Engineer: How does a nanobody grip a greasy helical patch bordered by charged side chains and loops? That is the problem posed by this site on a Fusobacterium polyketide cyclase.

The target sequence: MIFSIEKTFDFDIKIVWNVITNFKKYHWRSELSRVDIINEKEFIEVTKDGYLTNFKIIKEEKFKYLEFKINNSNLEGYWKGEFLVENGKTKIKFVEDLKAKKTWLTPILKIYVKRQQKIYMKNLEKYLYENVNKLGV

The starting nanobody: QVQLVESGGGLVQAGGSLRLSCAASGFNNKKFMVYWYRQAPGKEREWVAAIFGEENDTEYADSVKGRFTISRDNAKNTVYLQMNSLKPEDTAVYYCYVLRVEEYWGQGTQVTVSA

The two are predicted to dock like this:
Amino acid sequence: MIFSIEKTFDFDIKIVWNVITNFKKYHWRSELSRVDIINEKEFIEVTKDGYLTNFKIIKEEKFKYLEFKINNSNLEGYWKGEFLVENGKTKIKFVEDLKAKKTWLTPILKIYVKRQQKIYMKNLEKYLYENVNKLGV
Amino acid sequence: QVQLVESGGGLVQAGGSLRLSCAASGFNNKKFMVYWYRQAPGKEREWVAAIFGEENDTEYADSVKGRFTISRDNAKNTVYLQMNSLKPEDTAVYYCYVLRVEEYWGQGTQVTVSA
């Protein structure tokens, strides 16, 4: 299952990158109750439903690319993020390449993942707008 | 402890209607995603409908869109599946399903649609 979402923000790429990569400041994420930092490359997201997902950083190219390995009880795979400067704005493209651990979960996980991607982008945009003075120059 | 109990199945003629209920206990239903699945004899389980989050957003399989409606009564901690314009191919055991840390299935309720 492959899921992709793109969004362009009228913000500097360093600002967008720093917000996305600061995993311990997760309060802007509406679907999370907690993030547990395990080490420099590994963290656990806990949803408000109590769902735990393990993320392990595989590749990181500052201001360009971020890749996680994803694992939880129902799915596993990879999250990939590309960051581009486009006409003085920041364009991000997220791609999730995921496999359901049980075949009958595939349709509900497709719905779930698509919804979570949209919620993430809405949360990010709202946070950037509300904090432009604190985040920027 | 989480329990799910389906009811409302039965025998109905094609074009008829049934309303299935999924009574939940041991959790706060309004925070969880609730799904209906069905399984016809000799076939794999098939997702039918879903109700999400506190806003009660809904999703349906293409085979039931416009005929089936999922809804939730948070006061009764119960999810419903209203099935209209039933067809013989809707004949199956219908299950409610919740996925949290663990998965929870009801026992199922039989729906039989005669020609």

Analyst: All structures and binding outcomes here are computed, not measured. Numbering runs sequentially along each chain, with no antibody scheme, and every replacement is in the binder.

Engineer: In the binder's CDR2, Asp57 salt-bridges target Arg115 and Glu59 rests on target Ile111. In CDR3, Tyr97 covers target Leu105 and Ile108, while Arg100 grazes target Tyr51. If I introduce D57V+E59R+Y97R+R100P, does binding go down?

Analyst: Yes, predicted binding drops, and no reliable pose emerges. Placing arginines against a hydrophobic patch while removing a salt bridge may be responsible.

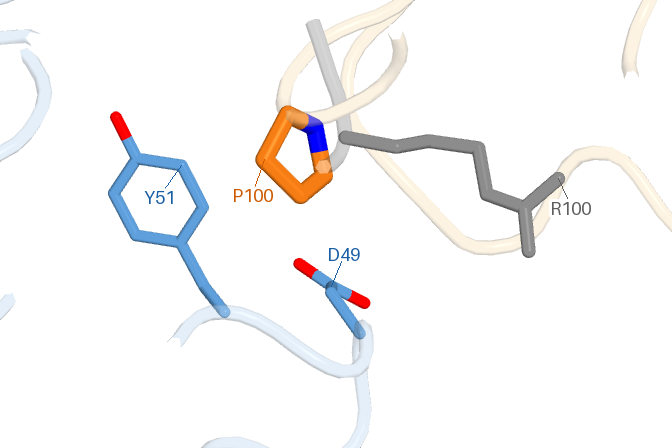
R100P near target Asp49 and Tyr51, overlaid on the earlier pose, with the old side chain gray, the new orange and target residues blue. These views use one predicted model apiece and draw its polar contacts as dashes; the text counts only contacts that most of the models share.

Engineer: Tyr35 in CDR1 lies against target Ile108, and Glu59 against target Ile111. Is Y35M+E59L better, worse, or the same as the running best, still the starting design?

Analyst: Worse, by prediction. Its placement is too uncertain to show why, though flexible methionine may be a poor substitute for the ring.

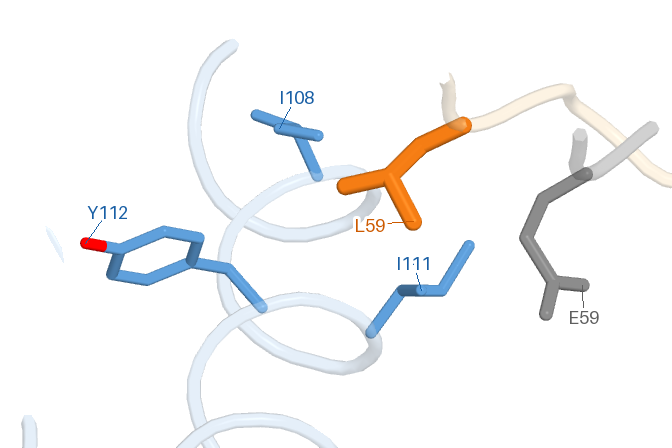
E59L with target Ile108, Ile111 and Tyr112.

Engineer: Asp57 and Glu59 meet target Arg115 and Ile111. Arg100 and Val101 skim target Tyr51, the valine also brushing target Gly50 and Ser73. Does D57M+E59L+R100I+V101Q hurt binding?

Analyst: Yes, it badly hurts predicted binding, leaving no dependable pose. Losing both acids near the target's arginine could matter, but nothing isolates that.

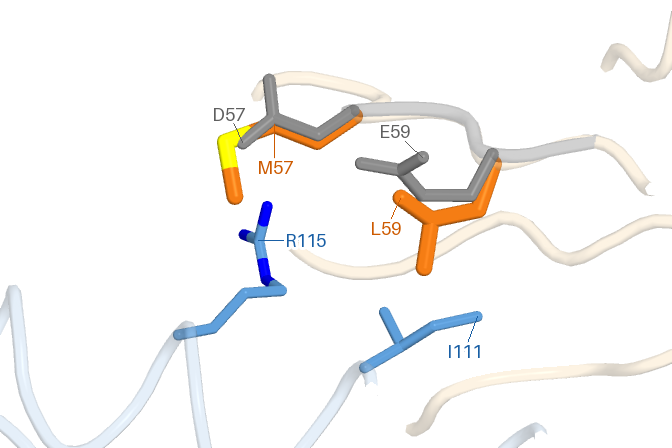
E59L and D57M near target Ile111 and Arg115, overlaid on the earlier pose.

Engineer: In CDR1, Phe32 touches target Asp49 and Met33 target Tyr112. Phe52 in CDR2 spans target Ile111 and Arg115, and Tyr97 covers target Leu105 and Ile108. Tell me if F32D+M33A+F52R+Y97L compromises binding.

Analyst: Yes, modelled binding is severely compromised, with no trustworthy pose. Plausibly, it strips away packing surface while setting like charges beside target Asp49 and Arg115.

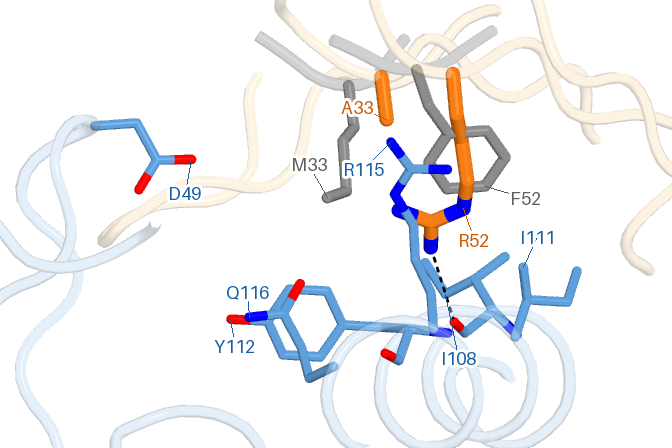
F52R and M33A with target Ile111, Tyr112 and Arg115.

Engineer: Tyr35 contacts target Ile108, Phe52 and Asp57 share target Arg115, and Leu99 in CDR3 meets target Asn74. Is Y35R+F52Y+D57S+L99G stronger or weaker than the running best?

Analyst: Much weaker, as computed. The new contacts are unresolved, but arginine facing an isoleucine and glycine loosening CDR3 are possible causes.

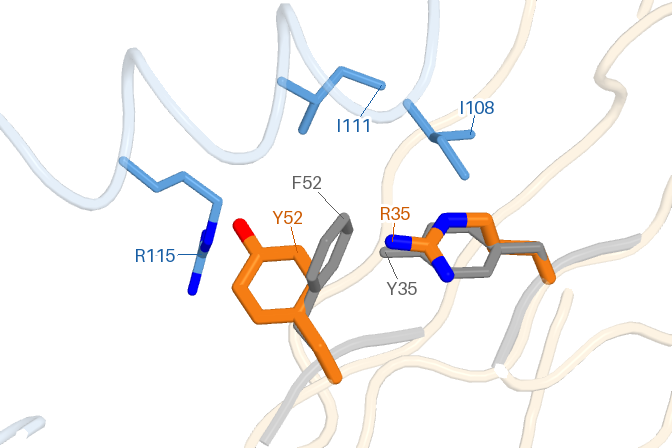
Y35R and F52Y near target Ile108, Ile111 and Arg115, overlaid on the earlier pose.

Engineer: Phe52 leans on target Ile111 and Arg115. Glu103 in CDR3 pairs with target Lys102 and touches target Trp104. Say we engineer in F52L+E103D. Gain, loss, or no real change?

Analyst: A predicted gain, making this the running best. Leu52 and Asp103 keep those partners, although Asp57 loses its salt bridge to target Arg115. Smaller side chains of similar chemistry may fit more comfortably, but the contacts alone don't explain the gain.

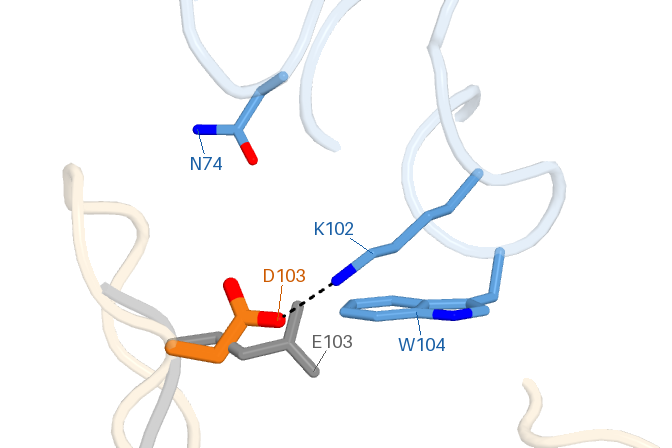
E103D with target Asn74, Lys102 and Trp104.

Engineer: Asn28 in CDR1 has no stable partner, and Glu55 in CDR2 only grazes target Arg115. If I add N28P+E55D, does binding go down?

Analyst: No, predicted binding holds steady. Pro28 brushes target Lys48, Asp55 salt-bridges target Arg115, and CDR3 gains contacts with target Leu52 and Ser73. An exposed ion pair may barely repay the cost of shedding water. Neither replacement is kept.

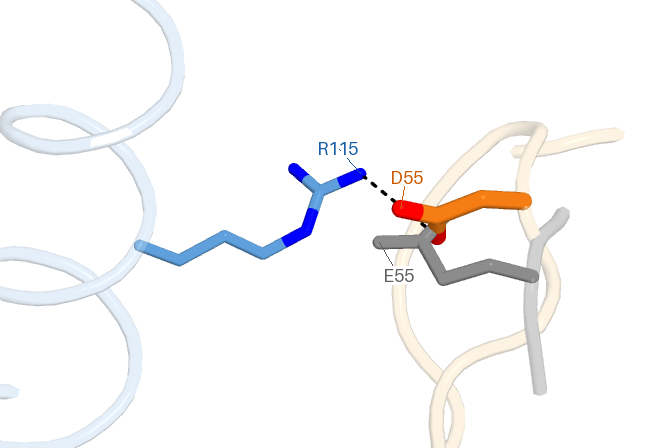
E55D with target Arg115.

Engineer: Met33 now lies against target Tyr112 and Arg115. Arg100 hydrogen-bonds to the backbone of target Asp49 and, through its own backbone, to target Asn74. Is M33I+R100Y better, worse, or the same?

Analyst: Far worse in the prediction. Ile33 reaches only target Tyr112, Tyr100 rests on target Asp49 without either hydrogen bond, and Leu99 leaves target Leu109. Isoleucine's shorter reach and the lost bonds could both contribute.

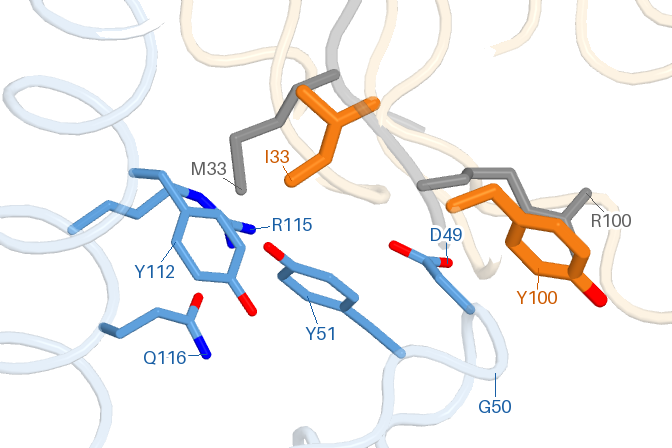
R100Y and M33I with target Asp49, Tyr51, Tyr112 and Arg115.

Engineer: Gly53 in CDR2 skims target Arg115, and Leu99 contacts target Asn74, Leu109 and Tyr112. Arg100 has those two hydrogen bonds, and Val101 sits on target Tyr51. Does G53Q+L99V+R100L+V101N hurt binding?

Analyst: No, it is predicted to help, and this mutant becomes the running best. Asn101 stays on target Tyr51, hydrogen-bonds to the backbone of target Gly50 and Leu52, and makes a backbone bond to target Ser73. Leu100 covers target Asp49 and Tyr51, retaining the bond to target Asn74. Val99 shifts to target Leu105, and Gln53 bonds to target Arg115. Tyr97 gains a hydrogen bond to target Trp104, though it and framework Tyr37 leave target Ile108. Asparagine's amide probably suits the exposed strand backbone, but the four replacements share the credit.

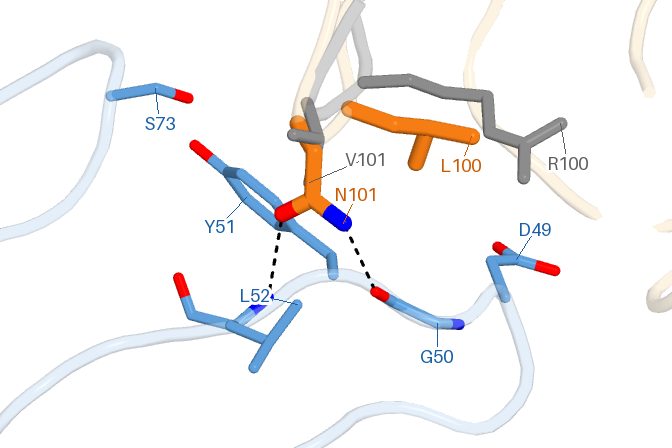
V101N and R100L with target Asp49, Gly50, Tyr51, Leu52 and Ser73.

Engineer: Asn29 in CDR1 touches target Asp49, and Gln53 lies along target Arg115, hydrogen-bonded to it. Tell me if N29S+Q53G compromises binding.

Analyst: It doesn't; it strengthens modelled binding, and both replacements carry forward. Gly53 hardly reaches target Arg115, but binder Leu52 gains a backbone hydrogen bond to that arginine. Ser29 and Asn28 both make backbone bonds to target Asp49. Smaller residues may let the loops settle closer, and the glutamine appears dispensable.

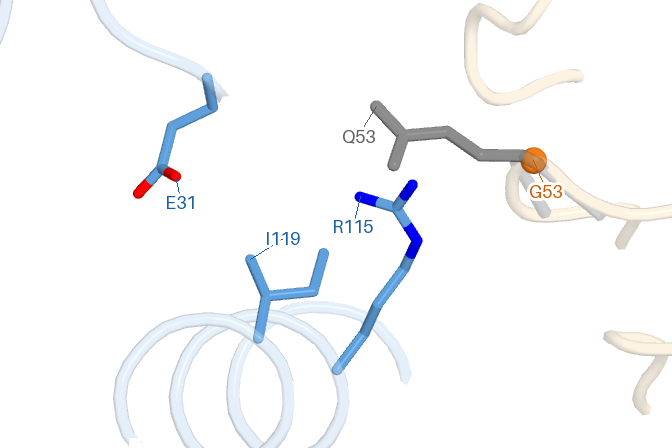
Q53G with target Glu31, Arg115 and Ile119.

Engineer: Tyr35 meets target Ile108, and binder Leu52 meets target Ile111 and Arg115. Tyr97 holds target Trp104 and shares target Leu105 with Val99. Is Y35T+L52D+Y97M+V99E stronger or weaker than the running best?

Analyst: Far weaker, by prediction, with no credible pose. Removing two rings and pushing two acids toward nonpolar side chains likely disrupts the hydrophobic centre.

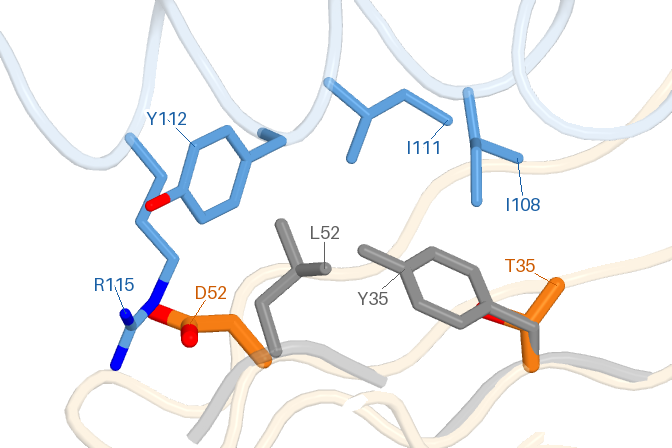
L52D and Y35T near target Ile108, Ile111 and Arg115, overlaid on the earlier pose.

Engineer: Asn28 and Ser29 bond to target Asp49, Tyr97 contacts target Trp104 and Leu105, and Asn101 grips the strand around target Tyr51. Say we introduce N28G+S29L+Y97R+N101Y. Gain, loss, or no real change?

Analyst: A large computed loss. Without a settled pose, I can only infer that arginine suits the greasy patch poorly and tyrosine cannot reproduce the amide's bonds.

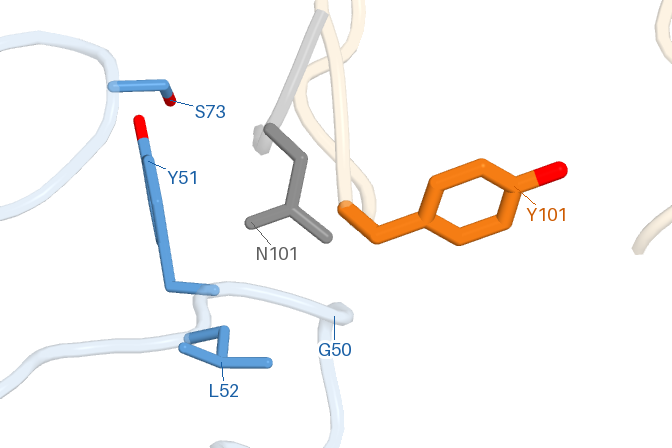
N101Y with target Gly50, Tyr51, Leu52 and Ser73.

Engineer: Asn28 has its backbone bond to target Asp49, while Glu54 in CDR2 makes no lasting contact. If I introduce N28P+E54D, does binding go down?

Analyst: No, it is expected to hold steady, and the running best stands. Pro28 trades the bond for packing against target Asp49, while Ser29 gains a hydrogen bond there, perhaps compensating. Asp54 also lacks a partner.

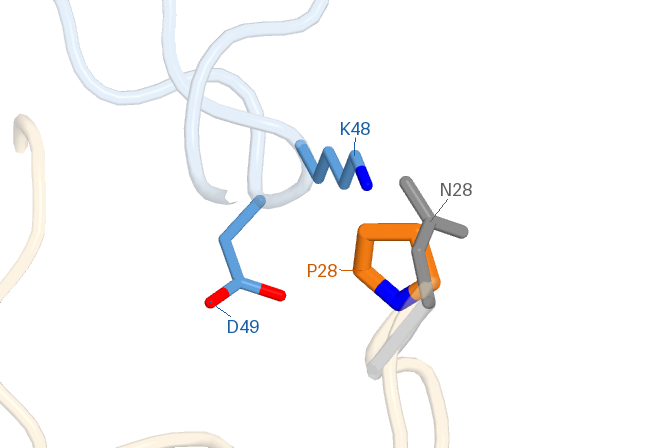
N28P with target Lys48 and Asp49.

Engineer: Ser29 bonds to target Asp49, and Leu100 covers target Asp49 and Tyr51. Is S29G+L100D better, worse, or the same?

Analyst: Much worse, as modelled. Gly29 disengages, and Asp100 retains only the backbone bond to target Asn74. Binder Asn28 and Leu52 lose their backbone bonds too. The new acid may repel target Asp49, while glycine may slacken CDR1.

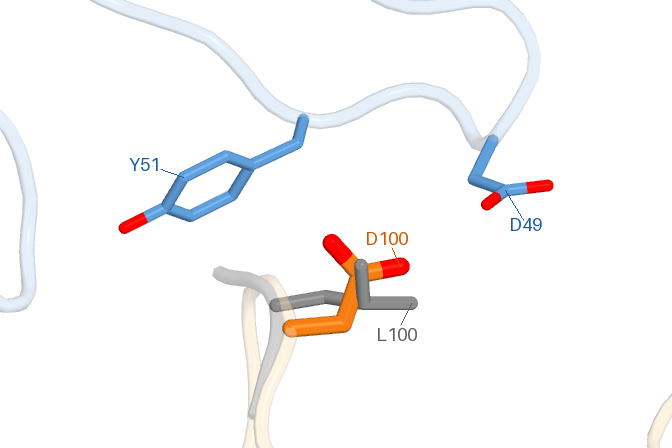
L100D with target Asp49 and Tyr51.

Engineer: Met33 spans target Tyr112 and Arg115, and Glu55 currently has no regular partner. Does M33N+E55D hurt binding?

Analyst: Yes, predicted binding suffers greatly. Asn33 scarcely reaches either residue, Asp55 stays unengaged, and the backbone bonds from binder Asn28, Ser29 and Leu52 disappear. Since E55D appears earlier in a neutral mutant, losing methionine's packing is the likelier cause.

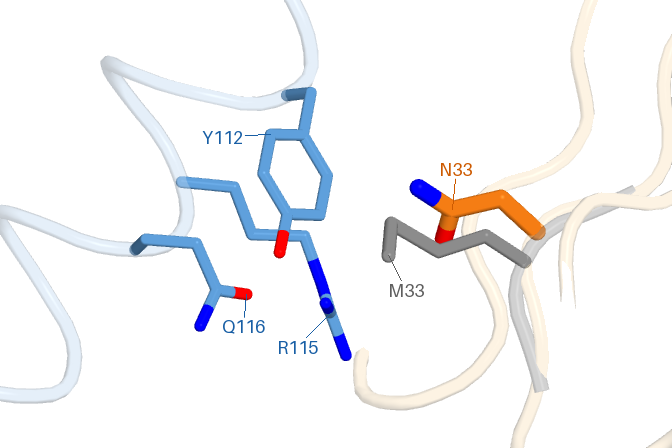
M33N with target Tyr112, Arg115 and Gln116.

Engineer: Asn28 bonds to target Asp49, and Asp103 salt-bridges target Lys102. Tell me if N28F+D103S compromises binding.

Analyst: Yes, computed binding is compromised. Phe28 finds no stable contact, and Ser103 merely brushes target Lys102 and Trp104. Phe32 gains packing against target Asp49 as Leu100 loses it, and binder Ser29 and Leu52 lose their backbone bonds. The missing charge pair, a shifted CDR1, or both could be responsible.

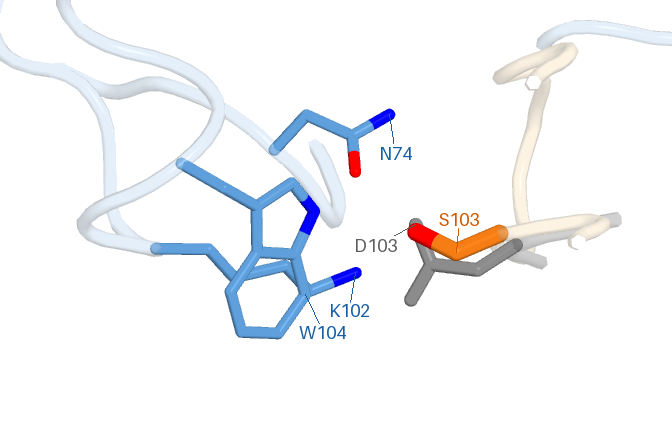
D103S with target Asn74, Lys102 and Trp104.

Engineer: Lys31 in CDR1 grazes target Arg115, and Met33 rests against target Tyr112 and Arg115. Is K31Y+M33N stronger or weaker than the running best?

Analyst: Much weaker in the prediction. Tyr31 still only grazes target Arg115, while Asn33 hydrogen-bonds to that arginine and Glu55 salt-bridges it. Phe32 meets target Asp49, but binder Asn28, Ser29 and Leu52 lose their backbone bonds. New polar contacts apparently cannot make up for methionine's long nonpolar chain and those bonds.

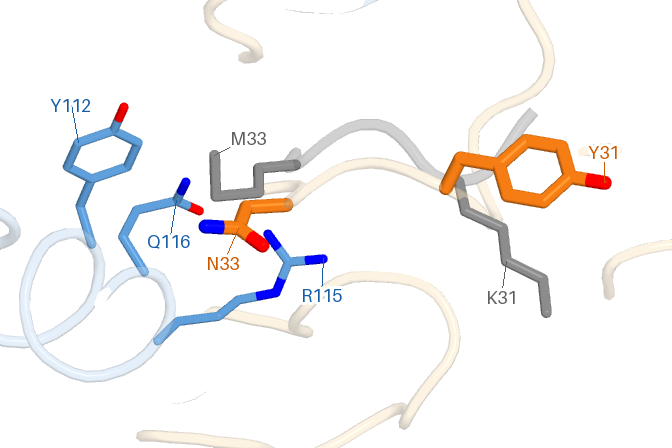
M33N and K31Y with target Tyr112, Arg115 and Gln116.

Engineer: Which design comes out best overall?

Analyst: The one carrying N29S+F52L+L99V+R100L+V101N+E103D, with position 53 back to glycine. It is predicted to bind far better than the start, and its interface is modelled with confidence.

Its sequence: QVQLVESGGGLVQAGGSLRLSCAASGFNSKKFMVYWYRQAPGKEREWVAAILGEENDTEYADSVKGRFTISRDNAKNTVYLQMNSLKPEDTAVYYCYVVLNEDYWGQGTQVTVSA

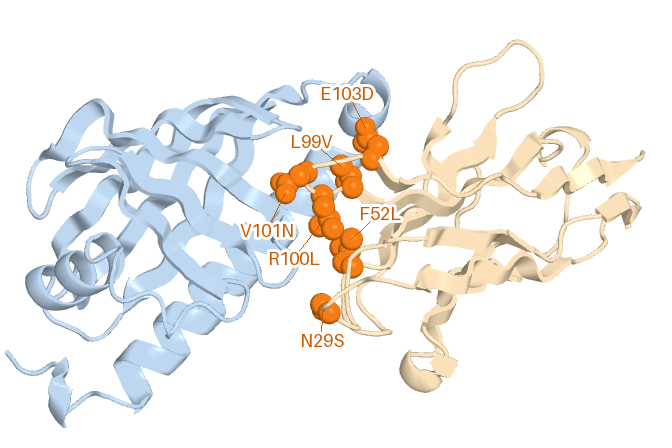
The whole final complex, target pale blue and binder pale orange, with side chains that differ from the start as orange spheres.

Engineer: What does this target want from a binder?

Analyst: The predictions favor an aromatic and aliphatic centre. Binder Tyr35, Tyr97 and Val99, with framework Tyr37, Trp47 and Trp105, cover the helical patch from target Trp104 to Ile111. Binder Leu52 and the long, unbranched Met33 extend that cover to target Tyr112 and Arg115.

At the rim, they favor acids at binder positions 57 and 103, facing target Arg115 and Lys102, and a small amide at 101 against the target's strand. Leu100 supplies packing over target Asp49 and Tyr51, while Asn28 and compact Ser29 offer backbone bonds to target Asp49.

They disfavor charges at binder positions 35, 52, 97 and 99, shorter or branched residues at 33, and an acid at 100. Extra salt bridges alone promise no gain. Every mutant combines replacements, so these preferences for individual positions remain inferences.